Reading a nanobody interface on a plant RRM domain

The target, an RRM domain-containing protein from Pentapetalae: MFDADLAIDCLLQEQAEKPVDGGPCSTLFIANLGPNCTEDELKQALSQYPGFNMLILRAKSGMPVAFADFEEIEQANKVMEELQGSLLPSSDRGGMHIEYARSKMRKR

The starting binder, a 125-residue nanobody: QVQLVESGGGSVQAGGSLRLSCAASGYTSSILAMGWFRQAPGKEREGVAALLTGTGLTYYADSVKGRFTVSLDNAKNTVYLQMNSLKPEDTALYYCAALSGNPLIIKPFGNYNYWGQGTQVTVSA

A model of the two together, with the target as the first chain:
Amino acid sequence: MFDADLAIDCLLQEQAEKPVDGGPCSTLFIANLGPNCTEDELKQALSQYPGFNMLILRAKSGMPVAFADFEEIEQANKVMEELQGSLLPSSDRGGMHIEYARSKMRKR
Amino acid sequence: QVQLVESGGGSVQAGGSLRLSCAASGYTSSILAMGWFRQAPGKEREGVAALLTGTGLTYYADSVKGRFTVSLDNAKNTVYLQMNSLKPEDTALYYCAALSGNPLIIKPFGNYNYWGQGTQVTVSA
């Protein structure tokens, strides 16, 4: 049974606690999202890329963040390279900040 | 369905200033971004400055930061490029561009779908 709230709490804790230089990961951490960014908006943009598996978004007033999971590290790398600094229609403070998650997202 | 008309180009000595204007007409309510691009002879077209119409966020090429300012007059549907401290390497044909529609991703210097005819800027040493 997948619990998105539990999963993102774990991912956020790992993101804060683990060293920045943890190496490549096929799960991406995405920050600097607009306050009105929705999971659907970001999912639609990521669904254009091969290997996109799952997205979990923590929406908070003024500070949404997300974790996006891909099947392969190469697929995640391509997305990071192409979308770094890009904007969603909901962006209001600049482009997305994308980095490797410190832990791989569990699919199920 | 969007038409763009640039004006304000001309010749100026290095250190001088010019202000380019780009008037948008047609279905302007769908415009999400407006930008300025330039192309010197024999070179690829490059982005210079861009503005997101919904938020007012602006973006600049490194080569023009601190010297150029992009702004929007919503009442006139007109975007401006104020160019100060001009250098000979700023010599180029300057194009206004608009991004319209429902894109999933917006890149400030990405592929814009409406383009003006261009206005020449020439900066002498």
């Amino acid at each position: 049974m997948f619990d998105a709230d539990l999963a993102i709490d774990c991912l956020l804790q790992e993101q804060a606690e683990k060293p920045v230089d943890g190496g490549p990961c096929s799960t991406l951490f995405i920050a600097n999202l607009g306050p009105n960014c929705t999971e659907d908006e970001l999912k639609q943009a990521l669904s254009q890329y091969p290997g996109f598996n799952m997205l979990i978004l923590r929406a908070k007033s003024g500070m949404p963040v997300a974790f996006a999971d891909f099947e392969e590290i190469e697929q995640a790398n391509k997305v990071m390279e192409e979308l770094q600094g890009s904007l969603l229609p909901s962006s209001d403070r600049g482009g997305m900040h994308i980095e490797y998650a410190r832990s791989k997202m569990r699919k199920r | 369905q969007v038409q763009l008309v640039e004006s304000g180009g001309g010749s100026v000595q290095a250190g001088g200033s010019l202000r380019l204007s780009c008037a948008a007409s047609g279905y302007t309510s769908s415009i999400l971004a407006m930008g300025w691009f330039r192309q010197a002879p024999g070179k690829e077209r490059e982005g210079v400055a861009a503005l997101l119409t919904g938020t007012g966020l602006t973006y600049y090429a490194d080569s023009v930061k601190g010297r150029f300012t992009v702004s929007l007059d919503n009442a006139k549907n007109t975007v401006y490029l104020q160019m100060n401290s001009l250098k000979p390497e700023d010599t180029a044909l300057y194009y206004c561009a608009a991004l319209s529609g429902n894109p999933l991703i917006i890149k400030p210097f990405g592929n814009y779908n409406y383009w003006g005819q261009g206005t020449q800027v020439t900066v002498s040493a």

The target site combines helix residues (E41, Q44, A45, Q48, E82, L83) with loop residues (Y49 and G85 through G94). At the start, the binder's CDR2 lies against target L87, D92 and R93. Its CDR3 meets the helices and L87, and binder I106 forms a backbone-to-backbone hydrogen bond with L87. Numbering is sequential along each chain, not by an antibody scheme.

All structures and outcomes here are computed predictions about the interface, not measurements. Substitutions are always in the binder, and each design is built from and compared with the reference, the best design so far.

1. Q: Does G54R/L57G disrupt the binder's association with the target? A: No, predicted association is about the same. In CDR2, R54 only grazes target P89, while G57 gives up leucine's packing on D92 and R93. Binder L52 and T55 gain contacts with target S90 and S91, perhaps compensating. The starting binder remains the reference.

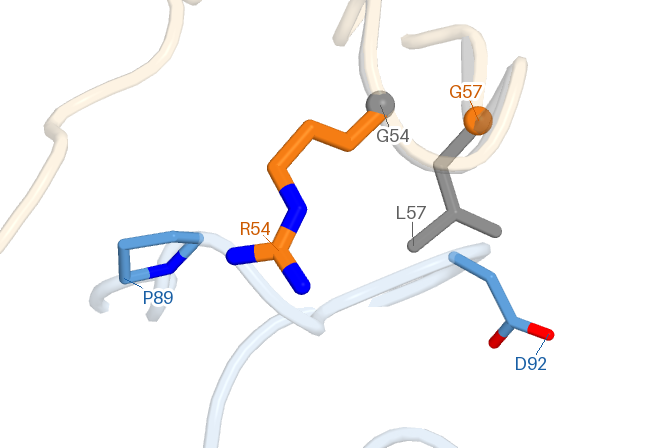
G54R/L57G near target P89 and D92, the old binder overlaid on the new pose, with old side chains gray, new ones orange and target residues blue. Dashes in these pictures mark polar contacts in a single prediction; a bond that most other predictions lack is treated as absent in the text.

2. Q: Is the binder worse after I105L? A: Yes, it is predicted to bind far worse. Binder I105, in CDR3, rests against target A45 and L83; with leucine, no reliable binding pose emerges. The two are equal in size but branch differently, suggesting that this hydrophobic spot selects for shape.

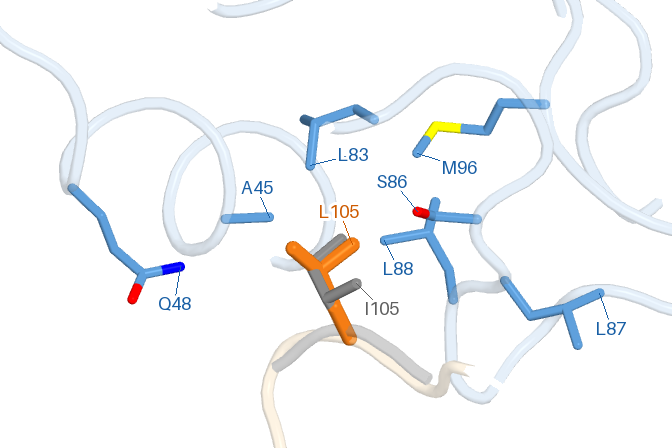
I105L among target A45, L83 and L87.

3. Q: What does L57G/Y59W do to target engagement? A: Predicted engagement is stronger. In CDR2, Y59 touches only target L87, whereas the broader W59 also covers S91 through G94 and hydrogen-bonds to the G94 backbone. G57 again sheds packing, and the L52 and T55 gains of design 1 recur. Glycine may make room for tryptophan, though neither substitution is tested alone. This becomes the reference.

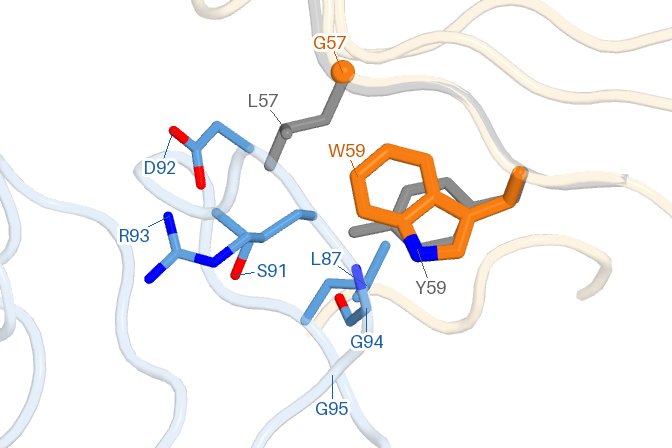
L57G/Y59W beside target L87 and S91 through G95, the old binder overlaid on the new pose.

4. Q: Does the G57S/W59Y variant bind more tightly than the reference? A: No, modelled binding is weaker. S57 adds a hydrogen bond to the target S91 backbone and packs against D92. Y59 keeps the L87 and G94 contacts but loses S91 through R93, and binder K107 stops packing on target S86. Either substitution could be responsible.

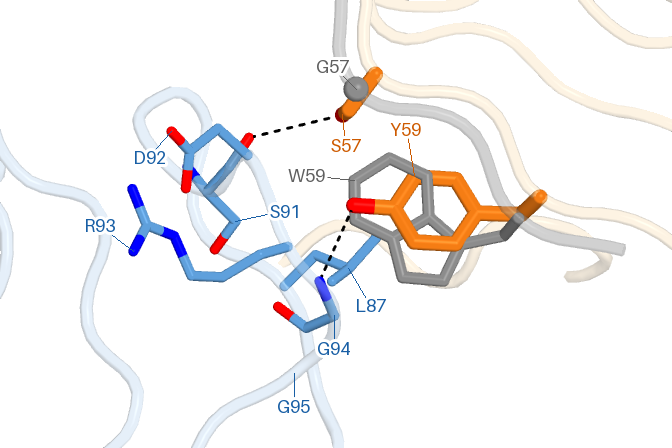
G57S/W59Y beside target L87 and S91 through G95.

5. Q: How does K107S change binding? A: It erodes predicted binding severely. In the reference, CDR3's K107 hydrogen-bonds to the target E82 backbone and to S86, and also packs against S86. Serine makes no lasting contact, probably because it is too short to reach these partners.

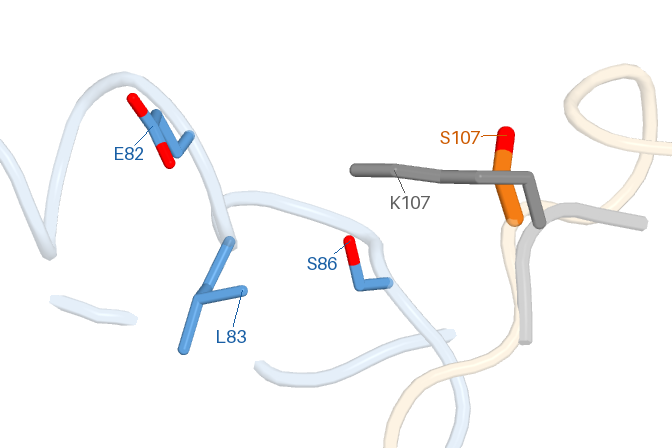
K107S near target E82, L83 and S86.

6. Q: Is G54T an improvement over the reference? A: Yes, a predicted improvement. G54 in CDR2 has no consistent target contact, whereas T54 hydrogen-bonds to the backbone of target P89. A short polar side chain seems well suited to this exposed stretch of loop backbone. This becomes the reference.

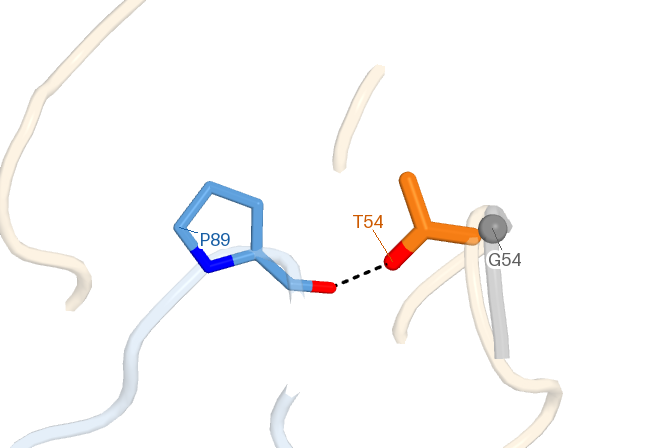
G54T next to target P89.

7. Q: Does T55W disrupt association? A: Yes, predicted association is badly disrupted. In CDR2, T55 nestles against target S90, S91 and D92 and hydrogen-bonds to the S91 backbone. W55 retains that bond but trades S90 for R93. Meanwhile binder T54 loses its bond to P89, and L52 and W59 leave S91. Tryptophan appears to unsettle its neighbours.

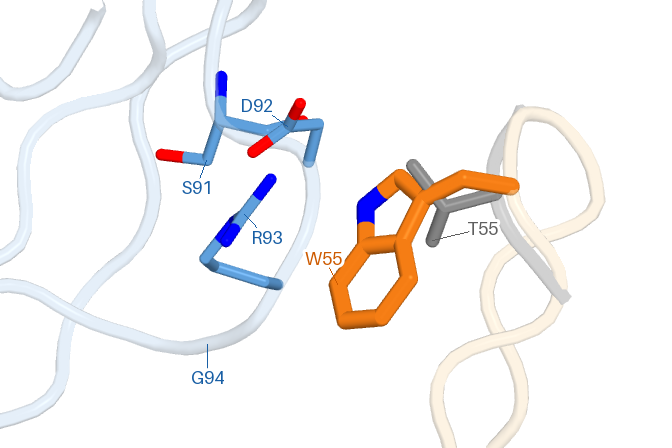
T55W beside target S91 through G94, the old binder overlaid on the new pose.

8. Q: Is the binder worse after T55A? A: Yes, it is expected to bind much worse. Alanine keeps only the target S90 contact, giving up D92 and the packing and hydrogen bond at S91. Binder W59 loses D92 and its bond to G94, and K107 its packing on S86. A lone methyl group may be too little to seat CDR2 here.

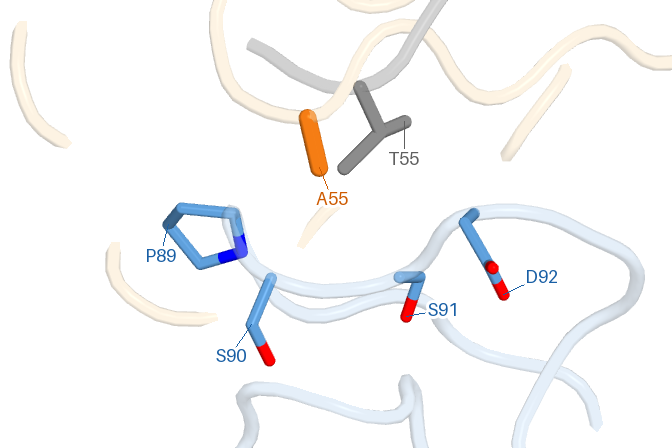
T55A beside target P89 through D92.

9. Q: What does G57S alone do to engagement? A: Predicted engagement is far weaker. Where G57 merely brushes target D92, serine packs against it and hydrogen-bonds to its backbone, yet binder W59 loses S91, D92 and R93. An added hydrogen bond is no guarantee of gain; glycine's compactness or backbone freedom may matter more.

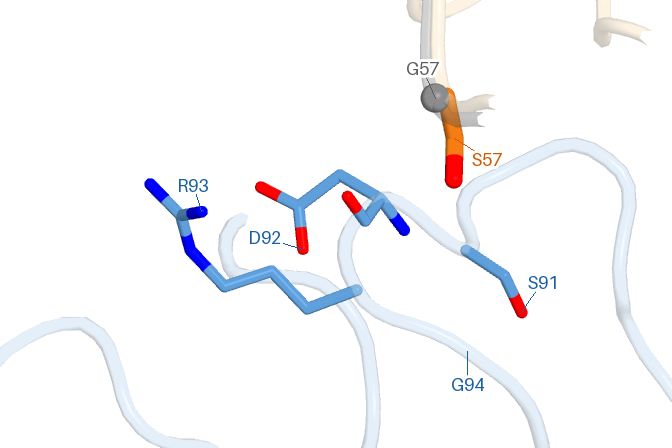
G57S beside target S91 through G94.

10. Q: Does L104I/F109W/Y112F bind more tightly than the reference? A: Yes, it is predicted to bind more tightly. All three lie in CDR3. I104 keeps leucine's contacts with target Q44 and A45 and exchanges Q48 for P89, while binder P108 gains G85. Positions 109 and 112 make no stable target contact before or after, but could shape the loop, so credit cannot be assigned. W59 loses the same contacts as in design 9, so that loss alone cannot explain the earlier drop. This becomes the reference.

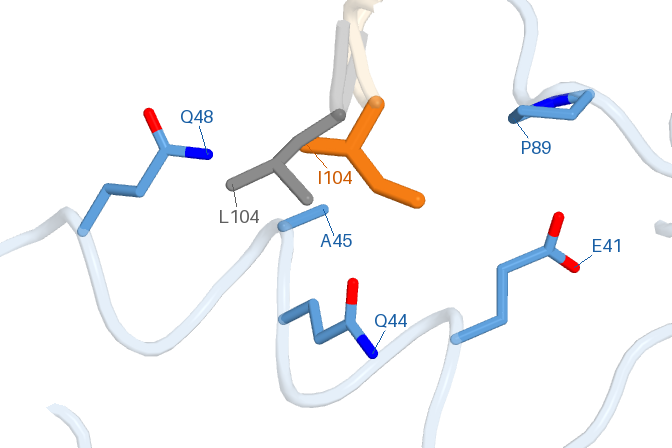
L104I among target Q44, A45, Q48 and P89.

11. Q: How does T55F change binding? A: It leaves predicted binding about as is. F55 packs against target N36 and S90, abandoning S91 and D92. Binder T54 gains packing on P89, and T58 forms backbone-to-backbone hydrogen bonds with target D92 and G94. These may offset the losses, so bulk alone does not seem to explain T55W. The reference keeps T55.

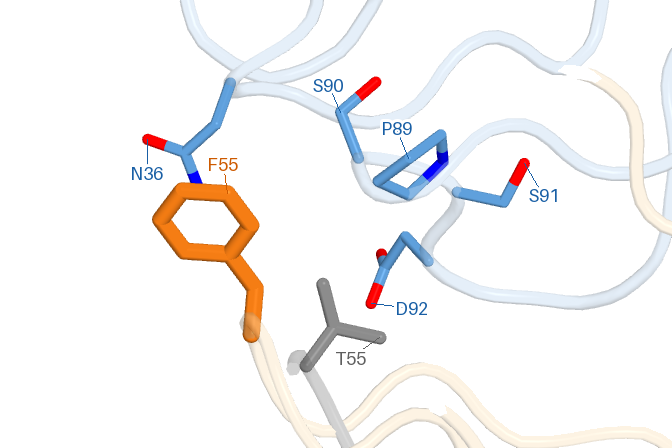
T55F near target N36 and P89 through D92.

12. Q: Is L52A/G57W/I104E an improvement? A: No, it is a large predicted step backward, and the pose shifts. A52 loses leucine's packing on target S91 and only skims L87, while W57 lies against R93 and G94. E104 hydrogen-bonds to Q44 but forfeits isoleucine's packing. Binder T54 and T55 both lose their hydrogen bonds to the target backbone. No single substitution can be blamed.

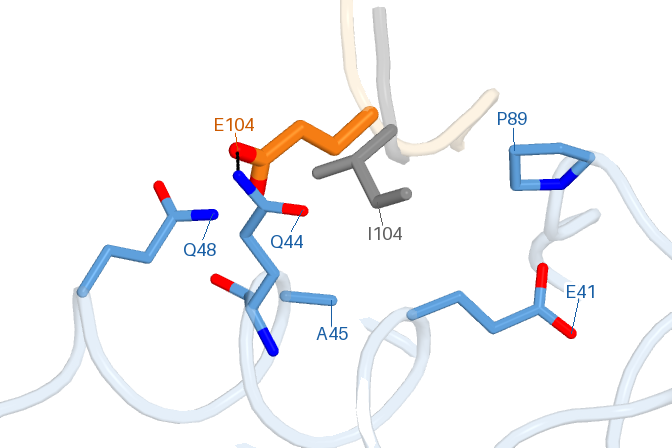
I104E near target Q44, A45 and P89.

13. Q: Does G57R/I105E disrupt association? A: Yes, severely: the prediction yields no convincing pose. Glutamate brings a charge to the position facing nonpolar target A45 and L83, and arginine replaces the glycine beside S91 and D92. Either could be costly, given designs 2 and 9.

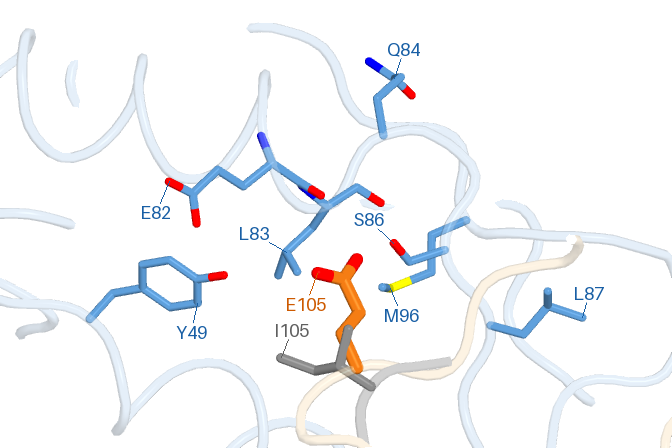
I105E near target Y49, L83 and L87, the variant overlaid on the earlier design's pose.

14. Q: Is the binder worse after T58E/K107R? A: Yes, it is predicted to bind worse. E58 in CDR2, like threonine, only brushes target D92 through G94, and R107 preserves lysine's hydrogen bonds to the E82 backbone and S86. The contacts do not explain the decline, though repulsion between E58 and D92 is possible.

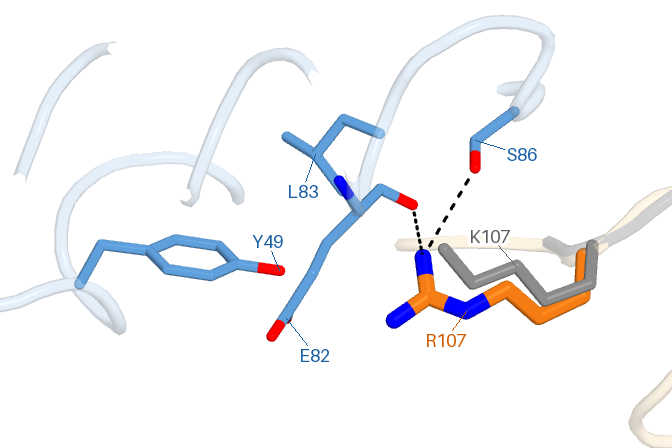
K107R near target E82, L83 and S86.

15. Q: What does L52Y/T58I/I104A do to engagement? A: Predicted engagement is far weaker, with no dependable pose. Tyrosine adds bulk where L52 meets target S91, isoleucine removes a hydroxyl near D92, and alanine trims the side chain that covers Q44, A45 and P89. Their effects cannot be separated.

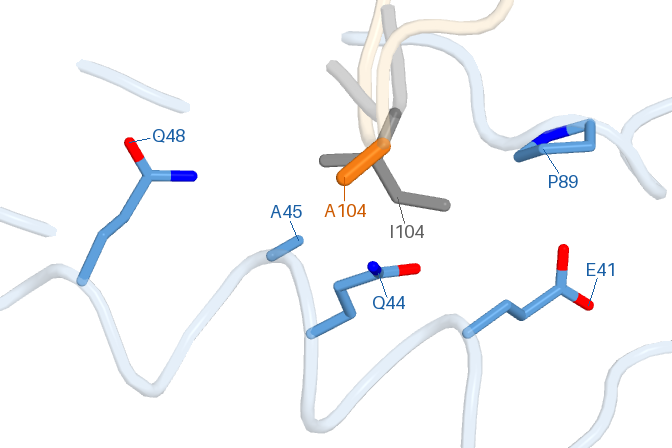
I104A near target Q44, A45 and P89.

16. Q: Does I105S bind more tightly than the reference? A: No, modelled binding is much weaker, and no credible pose is found. Small, polar serine presumably cannot replace isoleucine's hydrophobic packing against target A45 and L83.

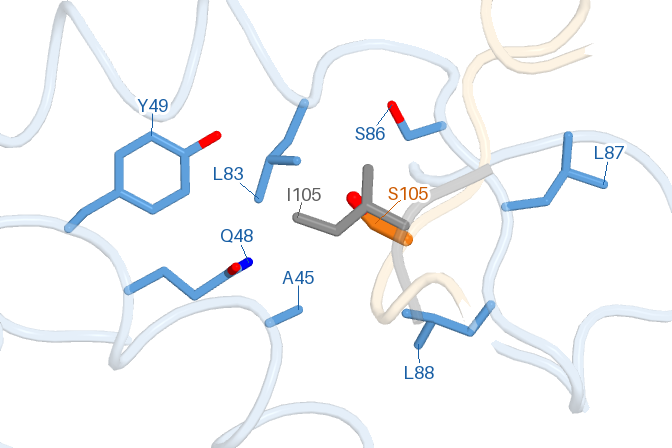
I105S among target A45, Y49, L83 and L87.

17. Q: How does G57A/I105V change binding? A: It erodes predicted binding. A57 packs against target D92, and V105 still meets A45 and L83. Valine shares isoleucine's branch next to the backbone, which may be why a pose survives. The decline could come from its missing carbon, from losing glycine, or both.

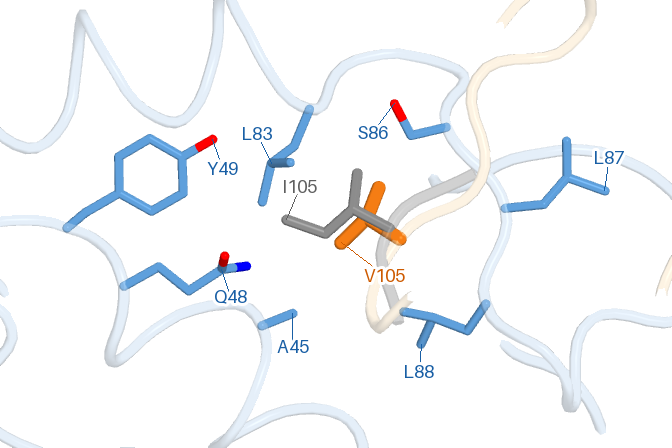
I105V among target A45, Y49, L83 and L87.

The best overall is design 10, carrying G54T/L57G/Y59W/L104I/F109W/Y112F. It has a confidently modelled interface and is predicted to bind far better than the starting binder.

Its sequence: QVQLVESGGGSVQAGGSLRLSCAASGYTSSILAMGWFRQAPGKEREGVAALLTTTGGTWYADSVKGRFTVSLDNAKNTVYLQMNSLKPEDTALYYCAALSGNPIIIKPWGNFNYWGQGTQVTVSA

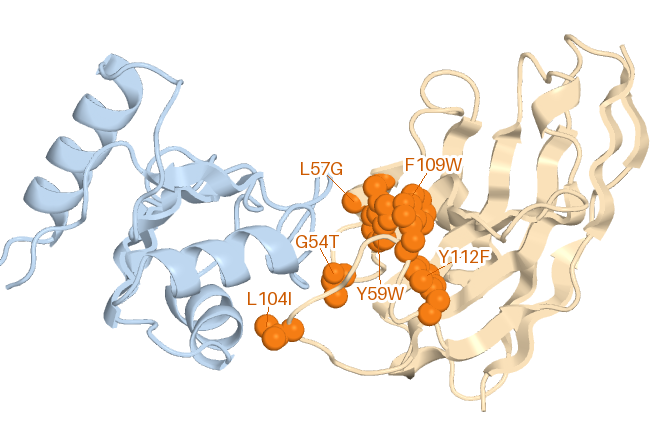
The final complex, with the target pale blue, the binder pale orange and side chains that differ from the start as orange spheres.

What does this target want from a binder? In CDR3, the predictions favor isoleucine at 105 against target A45 and L83, and lysine at 107 reaching the E82 backbone and S86. Binder I106 pairs with the L87 backbone and P108 packs on G85 and L87, though neither is varied. A branched hydrophobic residue at 104 covers target Q44, A45 and P89; isoleucine comes with W109 and F112 in the best design.

In CDR2, the predictions favor threonines at 54 and 55, hydrogen-bonding to the backbone of target P89 and S91, with phenylalanine a roughly equal alternative at 55. They also favor glycine at 57 together with tryptophan at 59 on target L87, while L52 stays against S91.

They argue against leucine or serine at 105, serine at 107 or 57, and alanine or tryptophan at 55. Throughout, they favor a fit that supports the neighbouring residues over an extra contact in isolation.